# Mutating a minibinder against CEPU-1

The target is protein CEPU-1 from *Trichonephila*, possibly a single domain of it.

Target sequence: MYCKKMEHALKRQQNFQVPFFAETASNLTVAEGRTATLPCVVENLGNYRLAWIHKDRHNLLTLHDQVITRNPRISIHHNNYRSWWLEIKDVKLEDSGHYMCQINTAPMISQTRHLEVVGNV

Starting binder sequence: NSPKVPMQLYVKTEAKRKRLIEIYKELVAASKPGIVFEIKVKRLVEDGKPFSKVTITATGISQDEFNFFVFELVDRLLSQ

Predicted structure:
Amino acid sequence: MYCKKMEHALKRQQNFQVPFFAETASNLTVAEGRTATLPCVVENLGNYRLAWIHKDRHNLLTLHDQVITRNPRISIHHNNYRSWWLEIKDVKLEDSGHYMCQINTAPMISQTRHLEVVGNV
Amino acid sequence: NSPKVPMQLYVKTEAKRKRLIEIYKELVAASKPGIVFEIKVKRLVEDGKPFSKVTITATGISQDEFNFFVFELVDRLLSQ
Repeated sequence: MYCKKMEHALKRQQNFQVPFFAETASNLTVAEGRTATLPCVVENLGNYRLAWIHKDRHNLLTLHDQVITRNPRISIHHNNYRSWWLEIKDVKLEDSGHYMCQINTAPMISQTRHLEVVGNV
Repeated sequence: NSPKVPMQLYVKTEAKRKRLIEIYKELVAASKPGIVFEIKVKRLVEDGKPFSKVTITATGISQDEFNFFVFELVDRLLSQ
């Protein structure tokens, strides 16, 4: 039995101010020399910030829409602060590893993907 | 107690470098006891443009806690 009271309660319980990842993380395999595209889809980002980290190398790659690393093959993109992707051009075998998309909530939330770069034969 | 964990980042201006060090000191002072922080700043030049490479390391902290520290540092730095 629906009523206006139930409808309002459901809307309030759907608090869209709290960020969450809209997709599960999947691993990627990319051939050496190609471009790797690592997605991170976030609902309700609001005023929170999103960062990419190469976990294995301990490198902060990007913070929000700014590239922090000096690796010229890396760029960051987004569509309306919801769909984000880290782009690594001309991938090298050494780019393999775990890449973490992290959001500065308290506590922080993160989503980690493994990138495997395979050699051309 | 965790191994030494590093994080590297770069800043393009002298003003940002000075502000980064100020924020770093504030965050270190607010951190729980038992964490040992170290900061190294190396001034470099590329194509005639100066920049600073900053390496922050810590012991006595988990990788996730350290990532939060660095995230807060850089977020404050960029937020003006």

All structures and binding effects described here are computed, not measured.

## Helix 2 and the neighbours of target Arg70

Step 1 puts phenylalanine in place of binder Tyr10, which rests on target Arg70, and valine in place of binder Phe68, which rests on target Met108. Predicted binding stays about the same, so the starting design remains the template, the best design so far and the basis of the next step. Both new residues keep the old partners, suggesting that neither the hydroxyl at 10 nor the ring at 68 is essential.

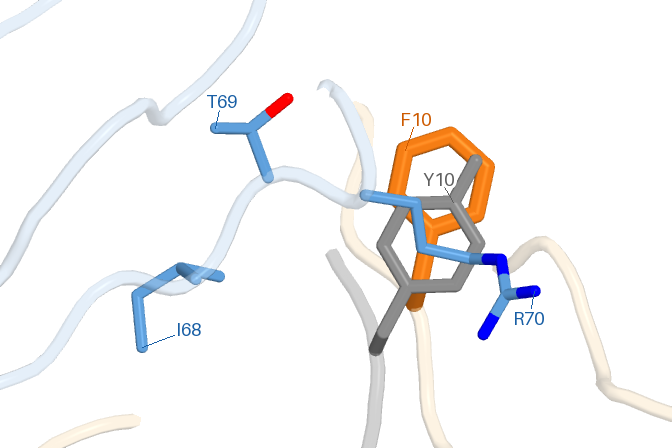
Phenylalanine in place of binder Tyr10 near target Ile68, Thr69 and Arg70, with the old side chain gray, the new one orange and target residues blue. Only one of the repeated predictions is pictured each time, with dashes for its possible hydrogen bonds; the description keeps to bonds found in a majority of the models.

Step 2 tries leucine in place of binder Val70, which only grazes target Leu60. After this mutation the binder is predicted to bind more loosely, and the template stands. The leucine finds no lasting partner, and binder Phe71 loses target Leu50, so the longer side chain may disturb the seating of its neighbour.

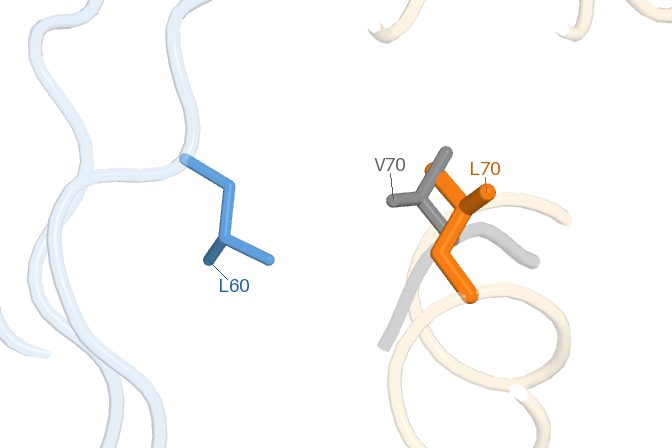
Leucine in place of binder Val70, with target Leu60.

Step 3 places glutamine at binder position 68, where phenylalanine lies against target Met108. The complex is predicted to be more stable, and this variant becomes the template. Gln68 keeps the methionine contact and adds a hydrogen bond to the backbone of target Thr105. Its amide probably suits this loop by satisfying a polar group that neither phenylalanine nor valine can.

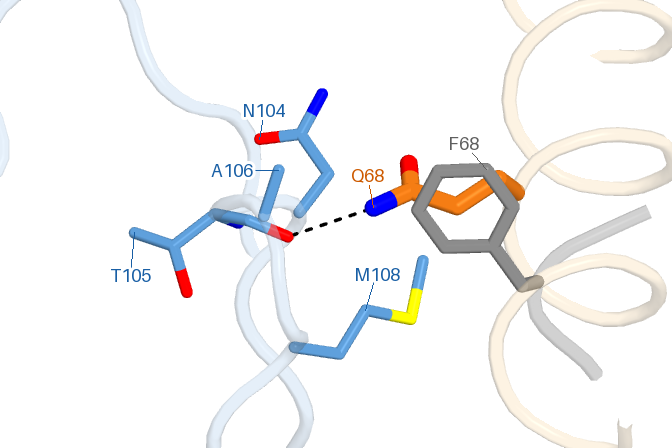
Glutamine in place of binder Phe68, with target Asn104, Thr105, Ala106 and Met108.

Step 4 combines glutamine in place of binder Phe51, a partner of target Arg70, with serine in place of binder Val74, which touches target Leu60, Leu63 and Ile68. Together they severely impair predicted binding and are discarded. No reliable bound arrangement emerges. Each trades a hydrophobic contact for a polar side chain, and either could be responsible.

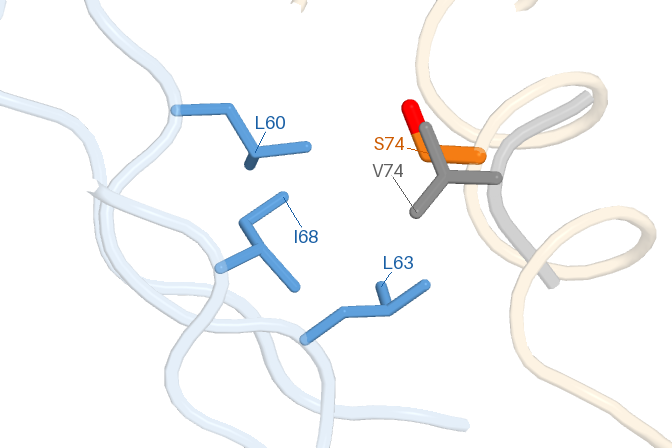
Serine in place of binder Val74, with target Leu60, Leu63 and Ile68.

Step 5 puts isoleucine in place of both Tyr10 and Phe51, the binder rings that meet target Arg70. The expected effect on affinity is strongly detrimental, and the template is retained. The binder's position again becomes uncertain. Aromatic faces can lie against an arginine's flat, charged end, which may explain why branched aliphatic chains substitute poorly.

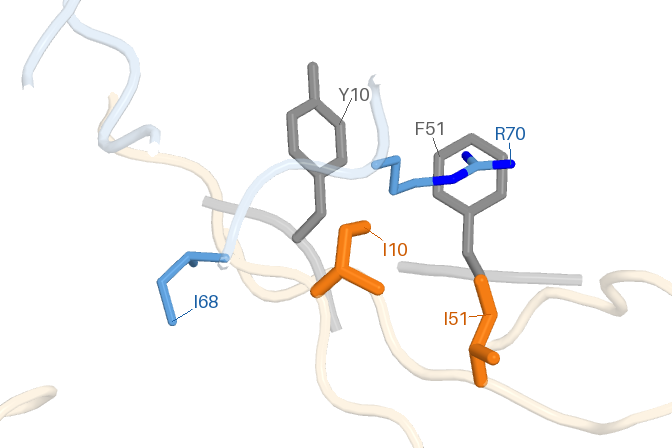
Isoleucine in place of binder Tyr10 and Phe51, with target Ile68 and Arg70.

Step 6 introduces alanine in place of binder Leu78, which covers target Leu63, Gln66 and Ile68. Predicted binding turns sharply downward, so leucine stays. Alanine merely brushes target Gln66, and binder Phe71 loses target Leu50. This single mutation suggests that the end of the helix needs hydrophobic bulk to hold it against the target.

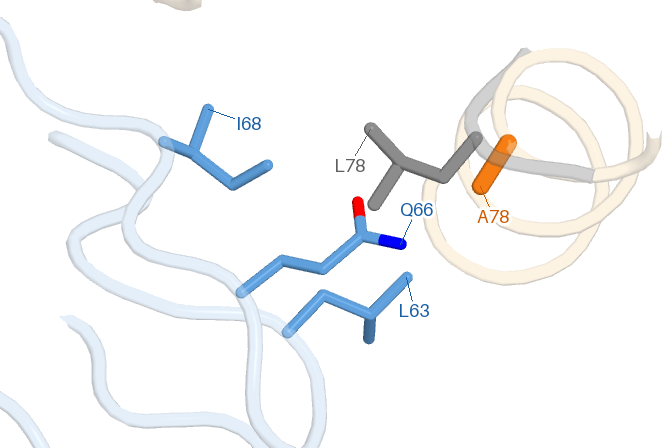
Alanine in place of binder Leu78, with target Leu63, Gln66 and Ile68.

## The middle of helix 2 and the third strand

Step 7 pairs valine in place of binder Phe51, beside target Arg70, with isoleucine in place of binder Phe71, which touches target Arg49, Leu50, Ala51, Leu63, Asn104 and Met108. The binder is then expected to bind far more loosely, and neither mutation is kept. Val51 has no stable contact, and Ile71 reaches only target Ala51. The binder shifts, parting its Leu78 from target Leu63 and breaking the backbone hydrogen bonds between its Gln8 and target His58 and Leu60. The smaller side chains apparently cannot span the surfaces the rings covered.

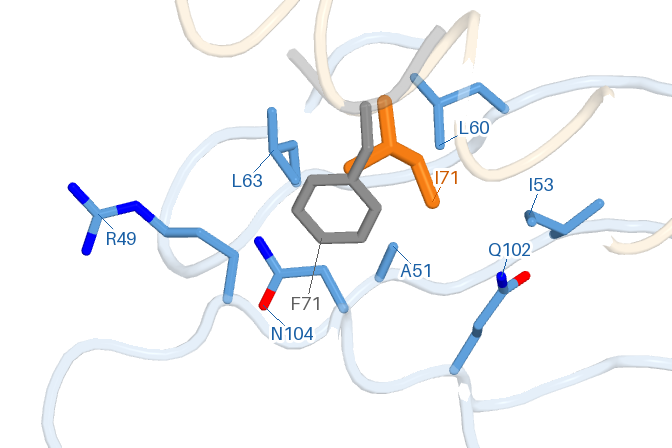
Isoleucine in place of binder Phe71, with target residues including Arg49, Ala51, Leu63 and Asn104.

Step 8 uses aspartate in place of binder Gln68, the partner of target Thr105 and Met108, and histidine in place of binder Phe71, in its site around target Ala51 and Leu63. The modelled complex is much less stable, and the template is unchanged. No trustworthy placement is found. Histidine may be too polar for this largely hydrophobic site, while aspartate is shorter than glutamine and lacks its hydrogen-bond donor.

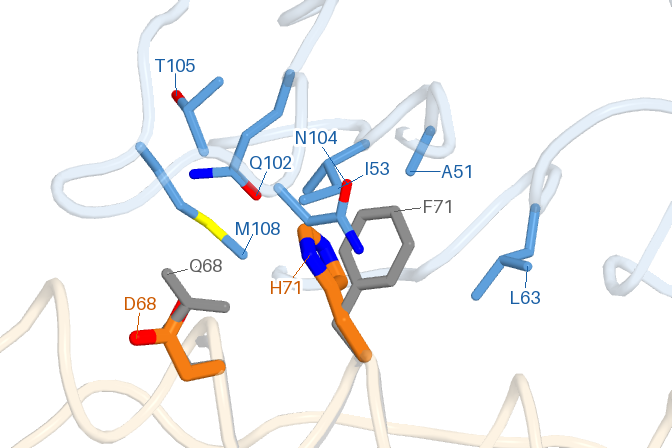
Histidine in place of binder Phe71 and aspartate in place of Gln68, laid onto the template's pose beside target Ala51, Leu63, Thr105 and Met108.

Step 9 sets glutamine in place of binder Asn67, which lies against target Gln102, and arginine in place of binder Phe71, with its broad contact from target Arg49 to Met108. The pair greatly impairs predicted binding and is dropped. With no dependable structure, the cause is uncertain, but a positive charge among hydrophobic residues and near target Arg49 is plausibly costly.

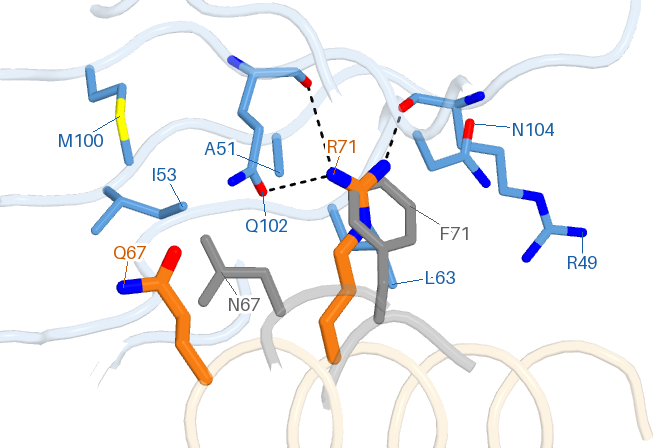
Arginine in place of binder Phe71 and glutamine in place of Asn67, with target residues including Arg49, Leu63 and Gln102.

Step 10 brings aspartate in place of binder Asn67, next to target Gln102, and asparagine in place of binder Gln68, which meets target Thr105 and Met108. The effect on computed affinity is highly detrimental, so the template holds. Asp67 gains a hydrogen bond to target Gln102, while Asn68 keeps Met108 but loses the bond to Thr105. The shorter amide may fall short of the backbone, though the new charge could also contribute.

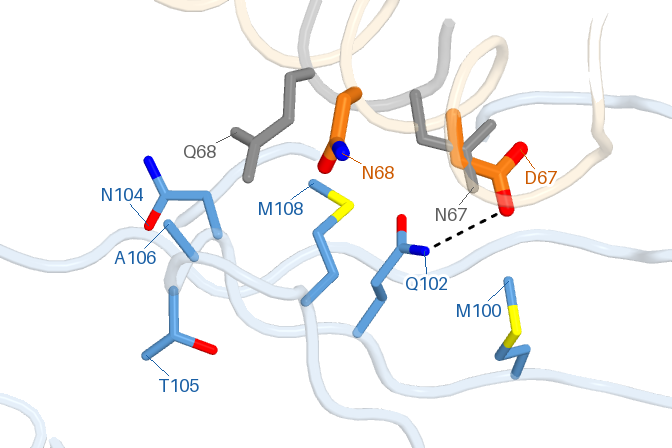
Aspartate in place of binder Asn67 and asparagine in place of Gln68, with target Gln102, Thr105 and Met108.

Step 11 again has asparagine in place of binder Gln68, at target Thr105 and Met108, now with leucine in place of binder Phe51, at target Arg70. The predicted direction is steeply downward, and both are set aside. Leu51 and Asn68 hardly reach target Arg70 and Met108, respectively. Binder Val5 takes over target His58 from Pro6, and binder Asp75 gains target Leu63, but the backbone bonds of binder Gln8 disappear. Weakened contacts at separate sites may let the first strand slip.

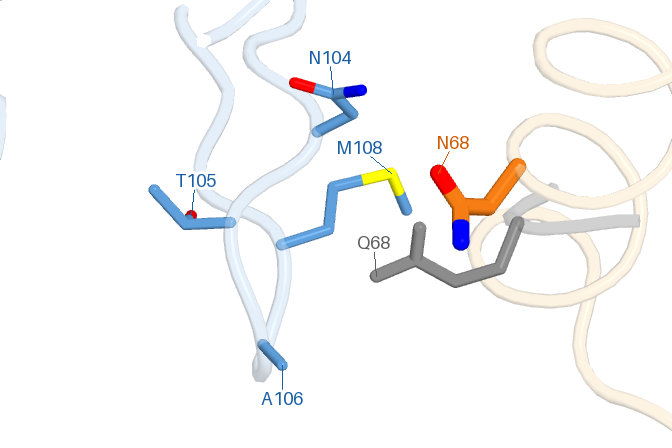
Asparagine in place of binder Gln68, with target Asn104, Thr105, Ala106 and Met108.

Step 12 joins phenylalanine in place of binder Tyr10, on target Arg70, to valine in place of binder Phe71, in the site around target Ala51. Afterwards the binder is predicted to bind much more loosely, and the template stays. Phe10 keeps its arginine contact, but Val71 retains only target Leu63. Binder Asp64 and Asn67 gain contacts with target Met108 and Ile53, respectively, while binder Pro6 leaves target His58 and the first strand's backbone bonds break. Since Phe10 was tolerated in step 1, valine is the likelier cause.

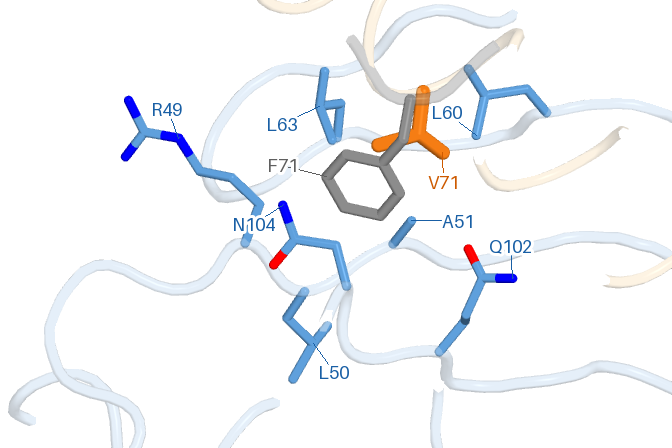
Valine in place of binder Phe71, with target residues including Arg49, Leu50, Ala51 and Leu63.

## The first strand and the helix face

Step 13 introduces tyrosine in place of binder Phe51, against target Arg70, and asparagine in place of binder Asp64, which hydrogen-bonds to the backbone of target Met108. With these mutations the complex is expected to be more stable, and both enter the template. Tyr51 preserves the arginine contact, and Asn64 keeps its bond while also nestling against the methionine. A neutral amide may be easier to bury there than a carboxylate, although the gain cannot be assigned to either mutation alone.

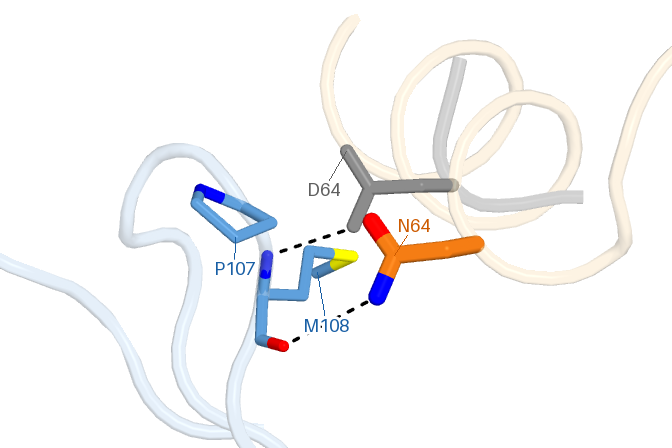
Asparagine in place of binder Asp64, with target Pro107 and Met108.

Step 14 tests tyrosine in place of binder Leu9, which lightly touches target Leu60 and Ile68, and tryptophan in place of binder Phe71, seated among target Ala51, Leu63 and their neighbours. These mutations heavily impair modelled binding and are not carried forward. The bound arrangement cannot be established. Both side chains grow, so crowding at either site is a possible explanation.

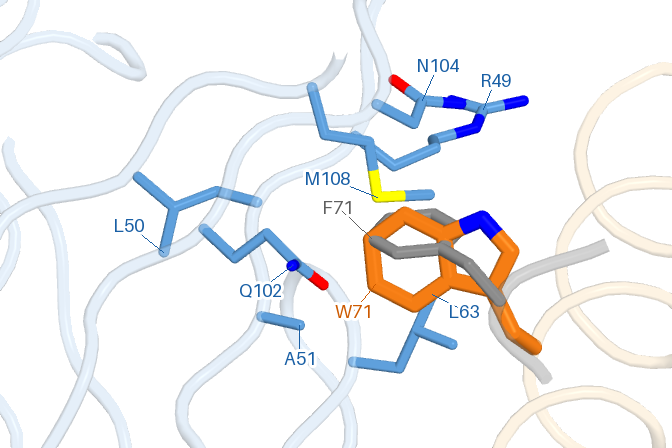
Tryptophan in place of binder Phe71, with target residues including Arg49, Ala51, Leu63 and Met108.

Step 15 puts threonine in place of binder Pro6, which touches target His58, and leucine in place of binder Gln8, which touches target Asn59 and pairs through its backbone with His58 and Leu60. The expected effect on affinity is beneficial, making this the new template. All these contacts persist, and binder Leu9 settles onto target Leu60, although binder Leu78 loses target Ile68. Threonine favours strands and restores the backbone NH that proline lacks, so the pair may give a more regular strand edge.

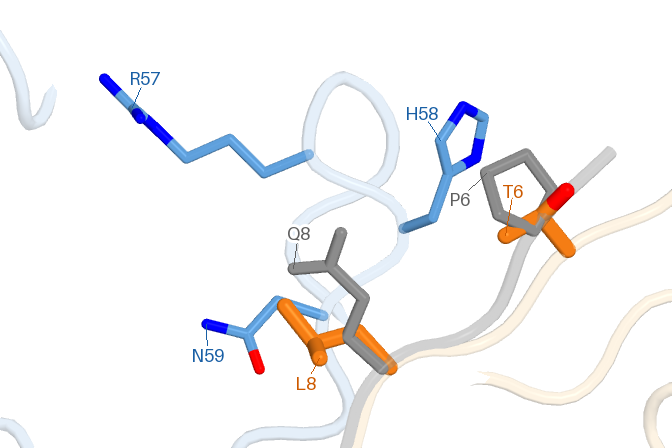
Leucine in place of binder Gln8 and threonine in place of Pro6, with target Arg57, His58 and Asn59.

Step 16 combines glutamate in place of binder Lys12, in slight contact with target Arg70, and tyrosine in place of binder Phe71, which spans target Arg49, Leu50, Ala51, Leu63, Asn104 and Met108. Predicted binding moves downward, and the template is kept. Glu12 forms a salt bridge with target Arg70. Tyr71 hydrogen-bonds to target Gln102 and gains Ile53 and Leu60, but leaves Arg49, Leu50 and Asn104. Binder Asn64 switches its bond from target Met108 to Gln102, and binder Asn67 and Leu8 lose target Gln102 and Asn59, respectively. The hydroxyl may redirect the ring, at a cost that the new polar contacts do not repay.

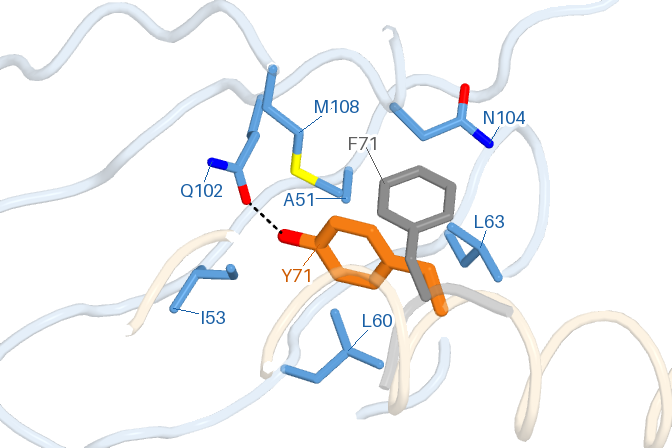
Tyrosine in place of binder Phe71, with target residues including Ile53, Leu60, Leu63 and Gln102.

## The interface as a whole

The best design is the template from step 15, which carries Thr6, Leu8, Tyr51, Asn64 and Gln68. It is predicted to bind far better than the starting design, with a confidently modelled interface.

Final binder sequence: NSPKVTMLLYVKTEAKRKRLIEIYKELVAASKPGIVFEIKVKRLVEDGKPYSKVTITATGISQNEFNQFVFELVDRLLSQ

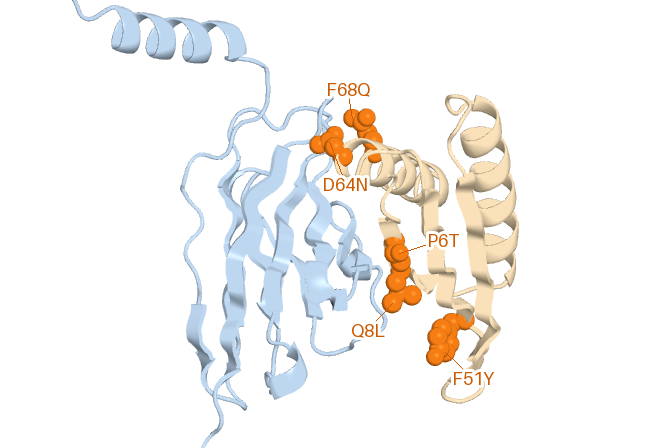
The final complex, with the target pale blue, the binder pale orange and the side chains that differ from the start as orange spheres.

The predictions favour a hydrophobic helix face, with binder Phe71, Val74 and Leu78 covering the patch around target Leu63, and binder Asp75 forming a salt bridge with target Arg49. Every variant that replaces Phe71 fares worse, though each also carries another mutation. Shortening Leu78 to alanine or lengthening Val70 to leucine is unfavourable on its own.

Toward target Gln102 and the Met108 loop, the models favour neutral amides at binder positions 64, 67 and 68. Glutamine suits position 68, although its bond to target Thr105 is absent from the final model, and all variants with a shorter polar residue there do poorly.

At target Arg70, the predictions favour aromatic rings at binder positions 10 and 51, alongside a salt bridge from binder Glu46. They also favour a first strand that keeps its backbone paired with target His58 and Leu60, with binder Met7 and Leu9 supplying hydrophobic contact. They argue against giving up these rings or this pairing, and against adding polar bonds at the expense of established packing.